# Substitutions in a minibinder against a Thermotogaceae cupin

The target was a cupin from Thermotogaceae, a member of a protein family built around a small β-barrel. The sequence used may represent just one domain of the protein.

Target sequence: MRTFVNAHEVVPKKVKEGIEMKVLVWSGKLMMTQVSFKKGCVGDLHSHPHEQISYVVEGEFMYSVGEEKYHMKAGSAIYVPSNVKHQVEALTDGVLLDVFTPIREDYVPHSL

Starting binder sequence: GLSPEEREYERELERLTREFLQASDAKYRFEQLLRAKRLAAGGRYRPTPAERREYRRLTRVFRRAARALYALLAARGDYGFY

Predicted starting complex, target first:
Amino acid sequence: MRTFVNAHEVVPKKVKEGIEMKVLVWSGKLMMTQVSFKKGCVGDLHSHPHEQISYVVEGEFMYSVGEEKYHMKAGSAIYVPSNVKHQVEALTDGVLLDVFTPIREDYVPHSL
Amino acid sequence: GLSPEEREYERELERLTREFLQASDAKYRFEQLLRAKRLAAGGRYRPTPAERREYRRLTRVFRRAARALYALLAARGDYGFY
Repeated sequence: MRTFVNAHEVVPKKVKEGIEMKVLVWSGKLMMTQVSFKKGCVGDLHSHPHEQISYVVEGEFMYSVGEEKYHMKAGSAIYVPSNVKHQVEALTDGVLLDVFTPIREDYVPHSL
Repeated sequence: GLSPEEREYERELERLTREFLQASDAKYRFEQLLRAKRLAAGGRYRPTPAERREYRRLTRVFRRAARALYALLAARGDYGFY
């Protein structure tokens, strides 16, 4: 687990072209990541058992949760229920903070 | 309506999700137990060999449950990142 980090100290991982992720902090129940998008990049349409909150740090996004679409801008927040399909499109260059519960084990660097 | 295959997928997804969440909770409860012992000992508590084995077991169960769930999602094209 990691209790504290400054985001600028974390080496980003390329998730796909134009999308980079930093795993910031996590415990057994909560994880926070920061994800940077280049304008026009579209994340996968996907689902997972984790509940998720996304918060827009900067930029604008079109965010789909189930059948609903939301135009998000800096200061916008959204909740994604367990196993609901969601997708995000970057309308500008932008940054999201994502929080998951429980942790995305698939995001944890090799540990122990 | 849902096809028989879609209903079977939804049942399996629900089952694997329950197992994943149960494994996550068990691992977390054990982490909280060890944290409580560490706090009570002023930060000087070291887990016993039995406690280390149990934590490894809980971690394996959690990781297996996670992998099984991700495999189901991947087979349906539902697994992904942002």

The site combined target loops around Lys29, Pro49, Asn83 and Pro102, a short helix carrying Glu105, Asp106 and Tyr107, and hydrophobic strand residues including Val15, Val35 and Phe37. The 82-residue minibinder met it with two helices and a C-terminal loop.

Each step made one or more substitutions in the template, the best design up to that point. All structures and effects on binding were predicted by computer rather than measured.

## 1. D78L

Predicted affinity rose with D78L, in the binder's C-terminal loop. Asp78 had formed a salt bridge with target Lys85, whereas leucine rested against that lysine and kept the backbone hydrogen bond to target Ser47. Lysine has a long hydrocarbon stem, and covering it may have been worth more than an ion pair that required stripping water from both charges. D78L entered the template.

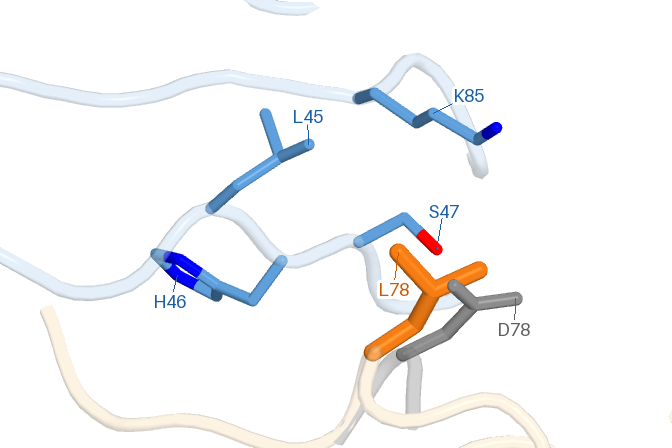
D78L, with the old side chain in gray, the new one in orange, and target Leu45, His46, Ser47 and Lys85 in blue. These views use one predicted model apiece and draw its polar contacts as dashes; the description keeps to bonds found in a majority of the models.

## 2. L21Y+L69Q+Y70D+L78H

L21Y+L69Q+Y70D+L78H left predicted affinity about the same, and the template stood. On the binder's helices, Tyr21 added a hydrogen bond to the backbone of target Pro49, and Gln69 added one to target Asn83. Binder His78 preserved the leucine's contacts. However, Y70D removed a ring that had touched target His50 and hydrogen-bonded to target Asp106, placing a like charge beside that aspartate. Gains and losses may have cancelled.

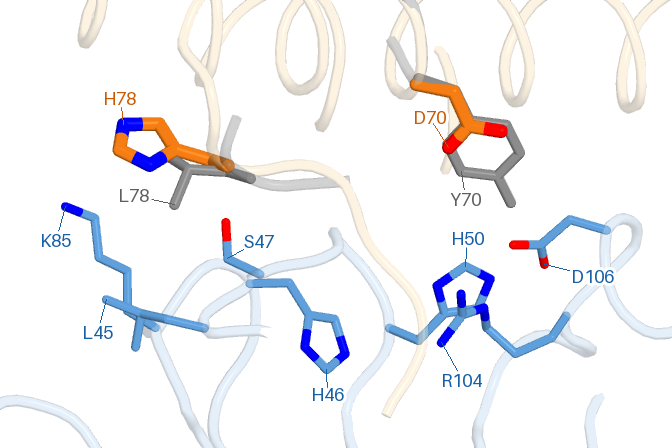
L78H and Y70D, with target residues including Ser47, His50, Lys85 and Asp106.

## 3. Y28F+T48S+L78D+F81P

With Y28F+T48S+L78D+F81P, predicted affinity fell. Binder Phe28 still lay against target Gly28 and Lys29, and binder position 48 remained without a lasting partner. Binder Asp78 restored the salt bridge to target Lys85, reversing step 1, while F81P exchanged ring contacts with target Val15 and Tyr107 for a backbone hydrogen bond to the latter. Both C-terminal substitutions plausibly contributed, and the variant was dropped.

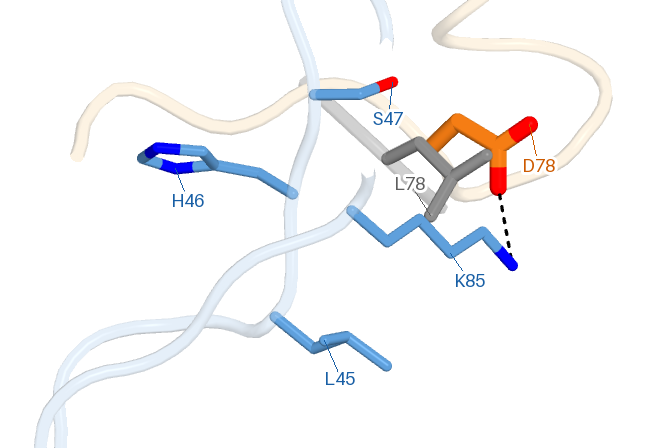
L78D beside target Leu45, His46, Ser47 and Lys85.

## 4. K27R

K27R, on the binder's first helix, made little difference to predicted affinity and was not kept. Lysine had found no consistent partner, while arginine reached target Glu105 to form a salt bridge. Ion pairs compete with water, which may explain why this one brought no clear benefit.

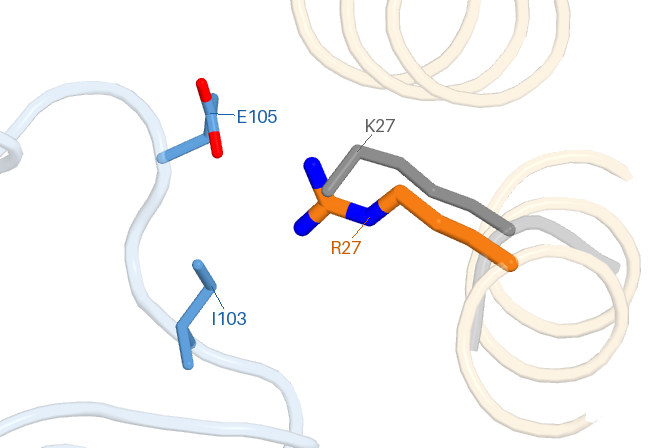
K27R with target Ile103 and Glu105.

## 5. F30Y+T48S+L78P+F81P

Predicted affinity fell sharply for F30Y+T48S+L78P+F81P, which was discarded. The variant could not be placed reliably on the target, so its contacts were unknown. In the template, binder positions 30 and 48 had no stable partners, but Leu78 engaged target Ser47 and Lys85, and Phe81 met target Val15 and Tyr107. Proline restricts the backbone and lacks an amide hydrogen, so introducing it twice may have distorted the binder's C-terminal loop.

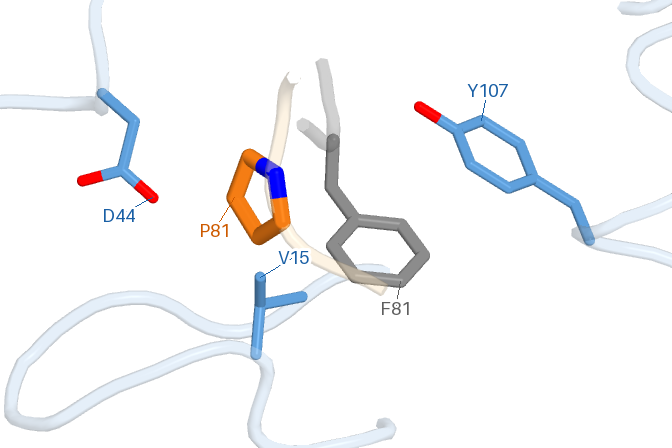
F81P, with the variant laid onto the template's pose, near target Val15, Asp44 and Tyr107.

## 6. G80L

After G80L, predicted affinity held level, and the template was unchanged. Gly80, in the binder's C-terminal loop, had made a backbone hydrogen bond to target Arg104; leucine leaned on target Asp44 instead. The binder's helices also lost some contact with target His50 and Pro102, so the added surface may only have offset what was given up.

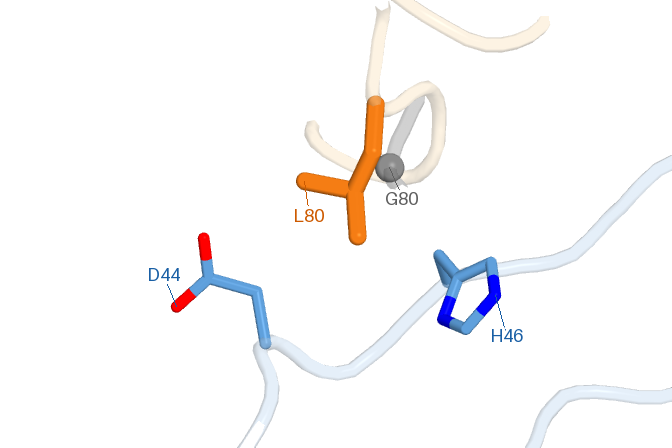
G80L next to target Asp44 and His46.

## 7. L78E

L78E caused predicted affinity to fall and was rejected. Glutamate stayed against target Lys85 and formed a salt bridge with it, but the backbone hydrogen bond to target Ser47 disappeared. Aspartate had retained that bond and still trailed leucine. Taken together, the two acids suggested that a negative charge suited this position poorly, despite the neighboring lysine.

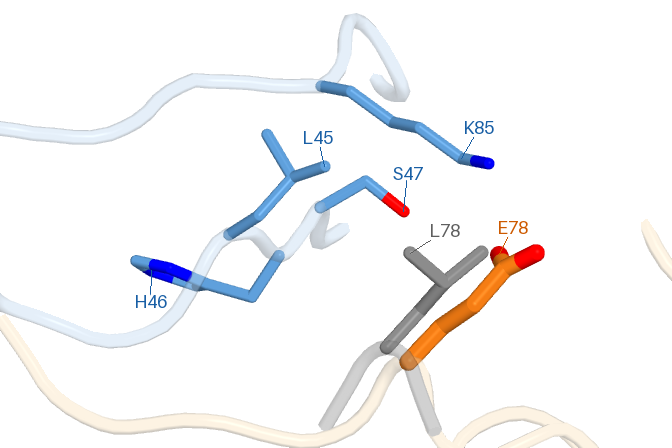
L78E among target Leu45, His46, Ser47 and Lys85.

## 8. S24M

Predicted affinity scarcely moved with S24M, on the binder's first helix. Methionine maintained the serine's contact with target Pro102 and extended to Glu105. Meanwhile, binder Phe20 parted from target Pro102, and binder Tyr70 lost its contact with target His50 and its hydrogen bond to Asp106. The longer side chain seemed merely to redistribute contacts, and serine stayed.

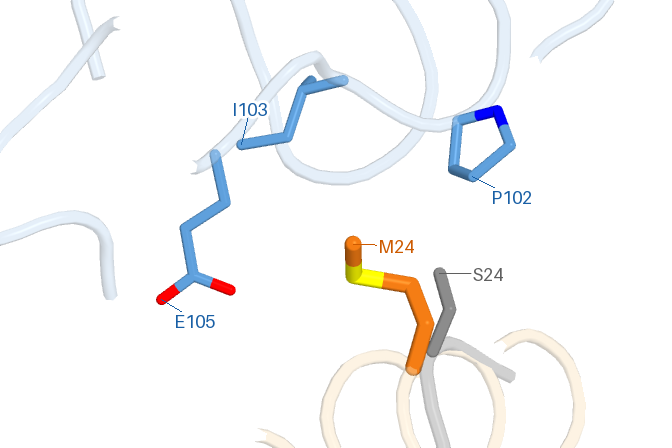
S24M with target Pro102, Ile103 and Glu105.

## 9. D25Q

D25Q, also on the first helix, was neutral for predicted affinity and was not adopted. A salt bridge to target Lys29 became a hydrogen bond to the same residue. An uncharged polar partner apparently served this lysine about as well as an acid.

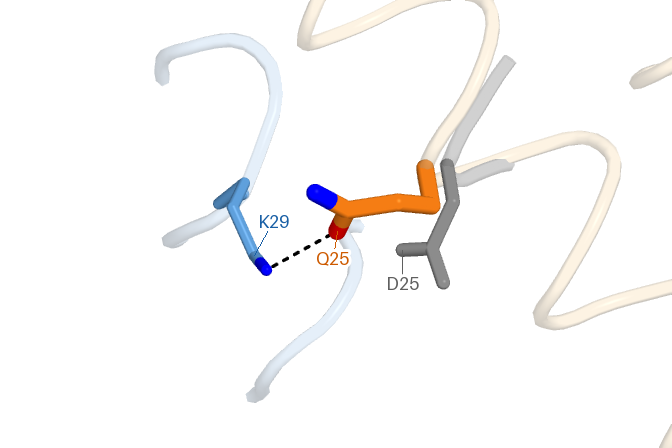
D25Q facing target Lys29.

## 10. E31H

E31H brought a rise in predicted affinity and joined the template. Glu31, on the binder's first helix, had only grazed target Gly28, and histidine made no persistent contact. Elsewhere, binder Arg63 gained a hydrogen bond to the backbone of target Ser111, while some contact with target His50 and Pro102 was lost. These changes did not clearly explain the improvement.

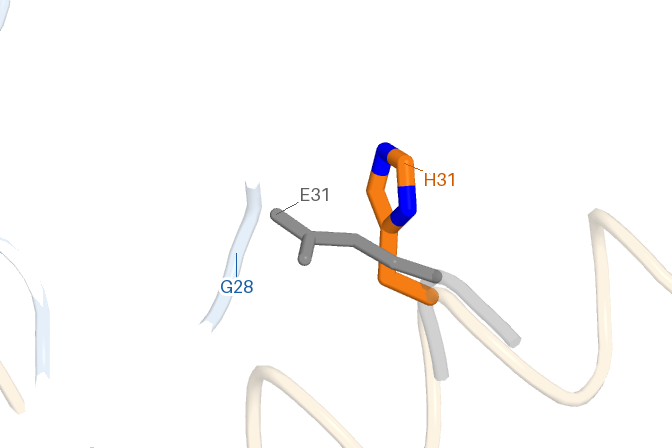
E31H near target Gly28.

## 11. Q32E+L69V+L78A+F81P

For Q32E+L69V+L78A+F81P, predicted affinity fell, so the template was retained. Binder position 32 remained out of regular contact, and Val69 still met target Pro49. Binder Ala78 kept the backbone pairing with target Ser47 but no longer reached Lys85. Binder Pro81 gave up target Val15 and Tyr107, only brushing His46 and Arg104. Every variant containing F81P had fared worse, although that substitution was never isolated.

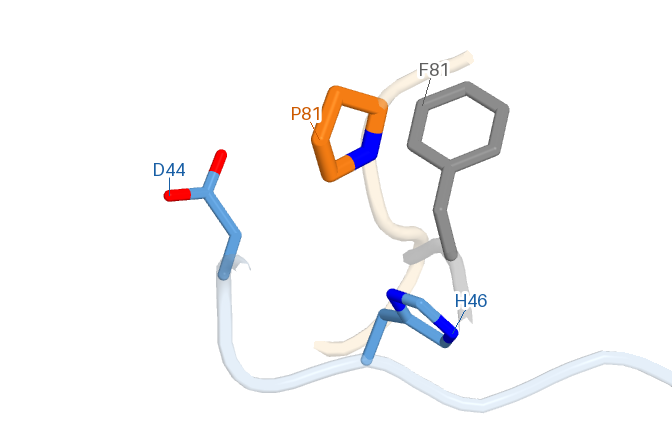
F81P, with the old binder laid onto the new pose, beside target Asp44 and His46.

## 12. R76H

R76H left predicted affinity essentially unchanged and was set aside. Neither arginine nor histidine at this position, late in the binder's second helix, engaged the target consistently, which fitted the lack of effect.

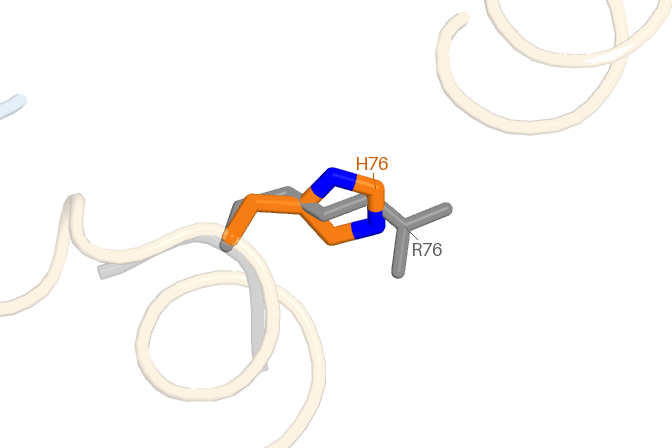
R76H, with no target residue close enough to be drawn.

## 13. L69S

Predicted affinity was similar after L69S, on the second helix, and leucine remained in the template. Serine still touched target Pro49, and the binder's first helix gained contacts with target Pro49 and Pro102, while binder Arg63 lost its bond to target Ser111. A large hydrophobic side chain appeared unnecessary here.

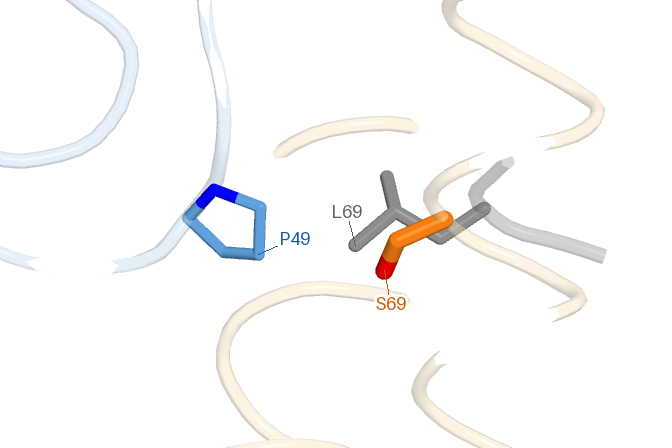
L69S against target Pro49.

## 14. K27R+F62V+L69V+G80S

With K27R+F62V+L69V+G80S, predicted affinity rose, and all four substitutions were carried forward. Binder Arg27 formed a salt bridge with target Glu105, while the smaller Val62 and Val69 preserved contact with target Glu105 and Pro49, respectively. Binder Ser80 traded the glycine's backbone bond to target Arg104 for a hydrogen bond to Asp44, nestling against that residue and His46.

A small hydroxyl side chain suits such polar neighbors, making G80S a plausible contributor. Still, no substitution could be given the credit: only K27R had been tried alone, and it had been neutral.

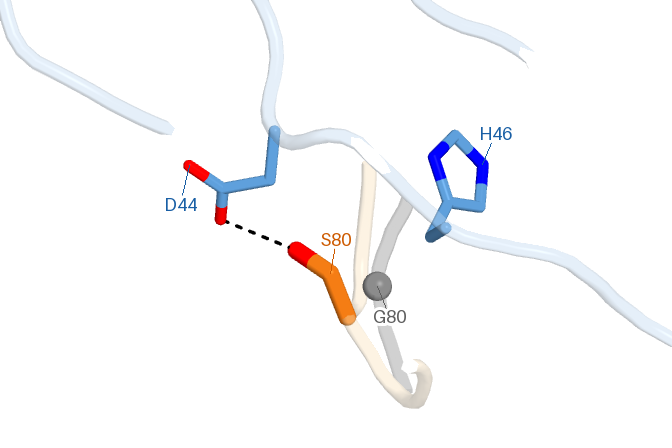
G80S alongside target Asp44 and His46.

## 15. L13H+R63F+S80N+Y82W

A steep fall in predicted affinity followed L13H+R63F+S80N+Y82W, and none was kept. Binder His13 added a hydrogen bond to target Asn83, but Phe63 lost the salt bridge to target Glu105, and Asn80 lost the hydrogen bond to target Asp44.

Binder Tyr82 had sat among target Val15, Val35 and Phe37, hydrogen-bonding to Asp98 and pairing with the backbone of Asp44. Tryptophan retained only the Val15 contact. Its bulkier ring probably fitted this recess poorly, though the other substitutions may have shared the cost.

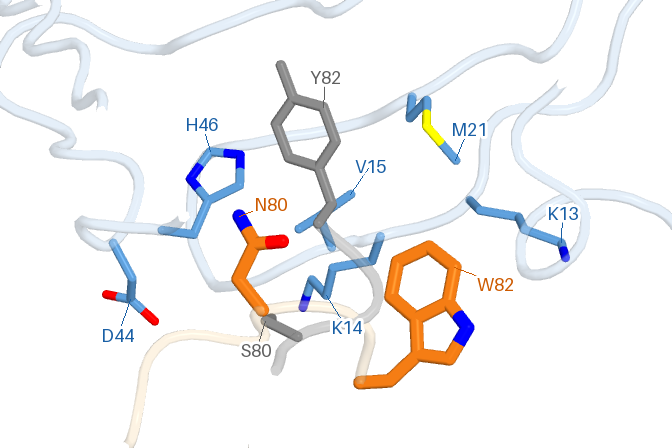
Y82W and S80N, with the old binder laid onto the new pose, near target Val15, Met21, Asp44 and His46.

## 16. F20N+Y28F+Y70H+F81V

Predicted affinity fell with F20N+Y28F+Y70H+F81V, leaving the template in place. Binder Phe20 had covered target Pro49, His50 and Pro102, whereas asparagine hardly reached Pro49. Binder His70 lost target His50 and the hydrogen bond to Asp106. Binder Val81 held on to target Val15 and Tyr107 but not Lys13 or Met21, while Y28F preserved its contacts. Shrinking several aromatic side chains together probably removed too much contact surface.

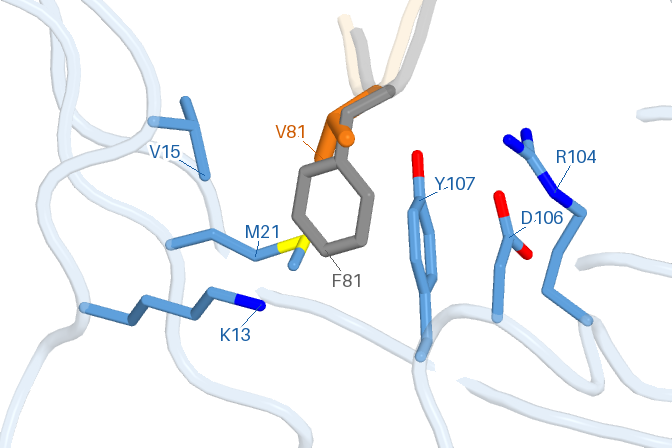
F81V with target residues including Lys13, Val15, Met21 and Tyr107.

## 17. R63L

R63L, on the binder's second helix, produced no clear change in predicted affinity and was not retained. Leucine lost the salt bridge to target Glu105 but stayed against that residue and also touched target His110. Either the ion pair contributed little or the new contact compensated for it.

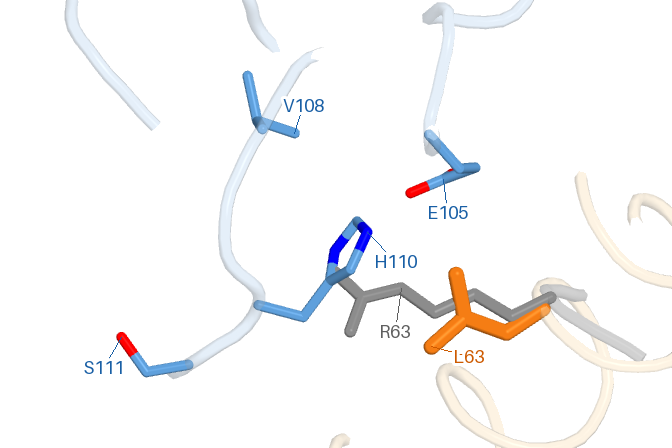
R63L near target Glu105, Val108, His110 and Ser111.

## The final design and what the target wanted

The best design was the template from step 14, carrying K27R+E31H+F62V+L69V+D78L+G80S. Its predicted affinity was far above that of the start, and its interface was modelled with confidence.

Final binder sequence: GLSPEEREYERELERLTREFLQASDARYRFHQLLRAKRLAAGGRYRPTPAERREYRRLTRVVRRAARAVYALLAARGLYSFY

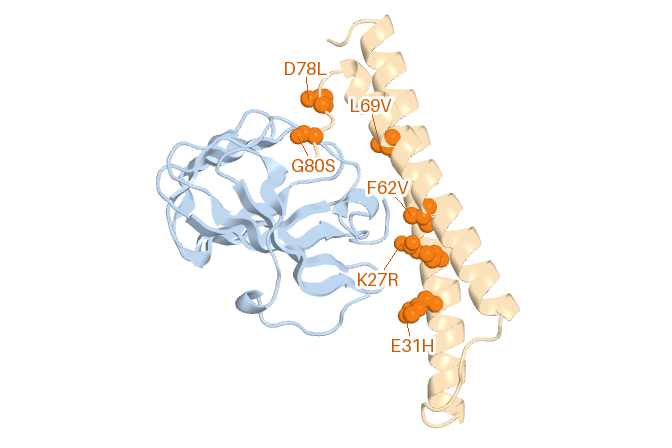
The whole final complex, with the target in pale blue, the binder in pale orange, and side chains that differ from the start as orange spheres.

The predictions favored a closely fitted C-terminal loop on the binder. The clearest evidence was for leucine at position 78, lying along target Lys85 with its backbone paired to Ser47. Combined substitutions pointed less directly to serine at binder position 80 beside target Asp44, phenylalanine at 81 against target Val15, Met21 and Tyr107, and tyrosine at 82 reaching target Val35, Phe37 and Asp98.

On the binder's helices, the favored design kept aromatic Phe20 and Tyr70 around target His50, although Tyr70 was replaced without net loss in one combination. Histidine was preferred to glutamate at binder position 31, for unclear reasons. Binder positions 24, 25, 27, 63, 69 and 76 tolerated the single substitutions tried, and individual salt bridges from the helices mattered little.

The predictions argued against acids at binder position 78 and, on the weaker evidence of combined substitutions, against prolines in the C-terminal loop, tryptophan at 82, and shrinking several interface aromatics at once.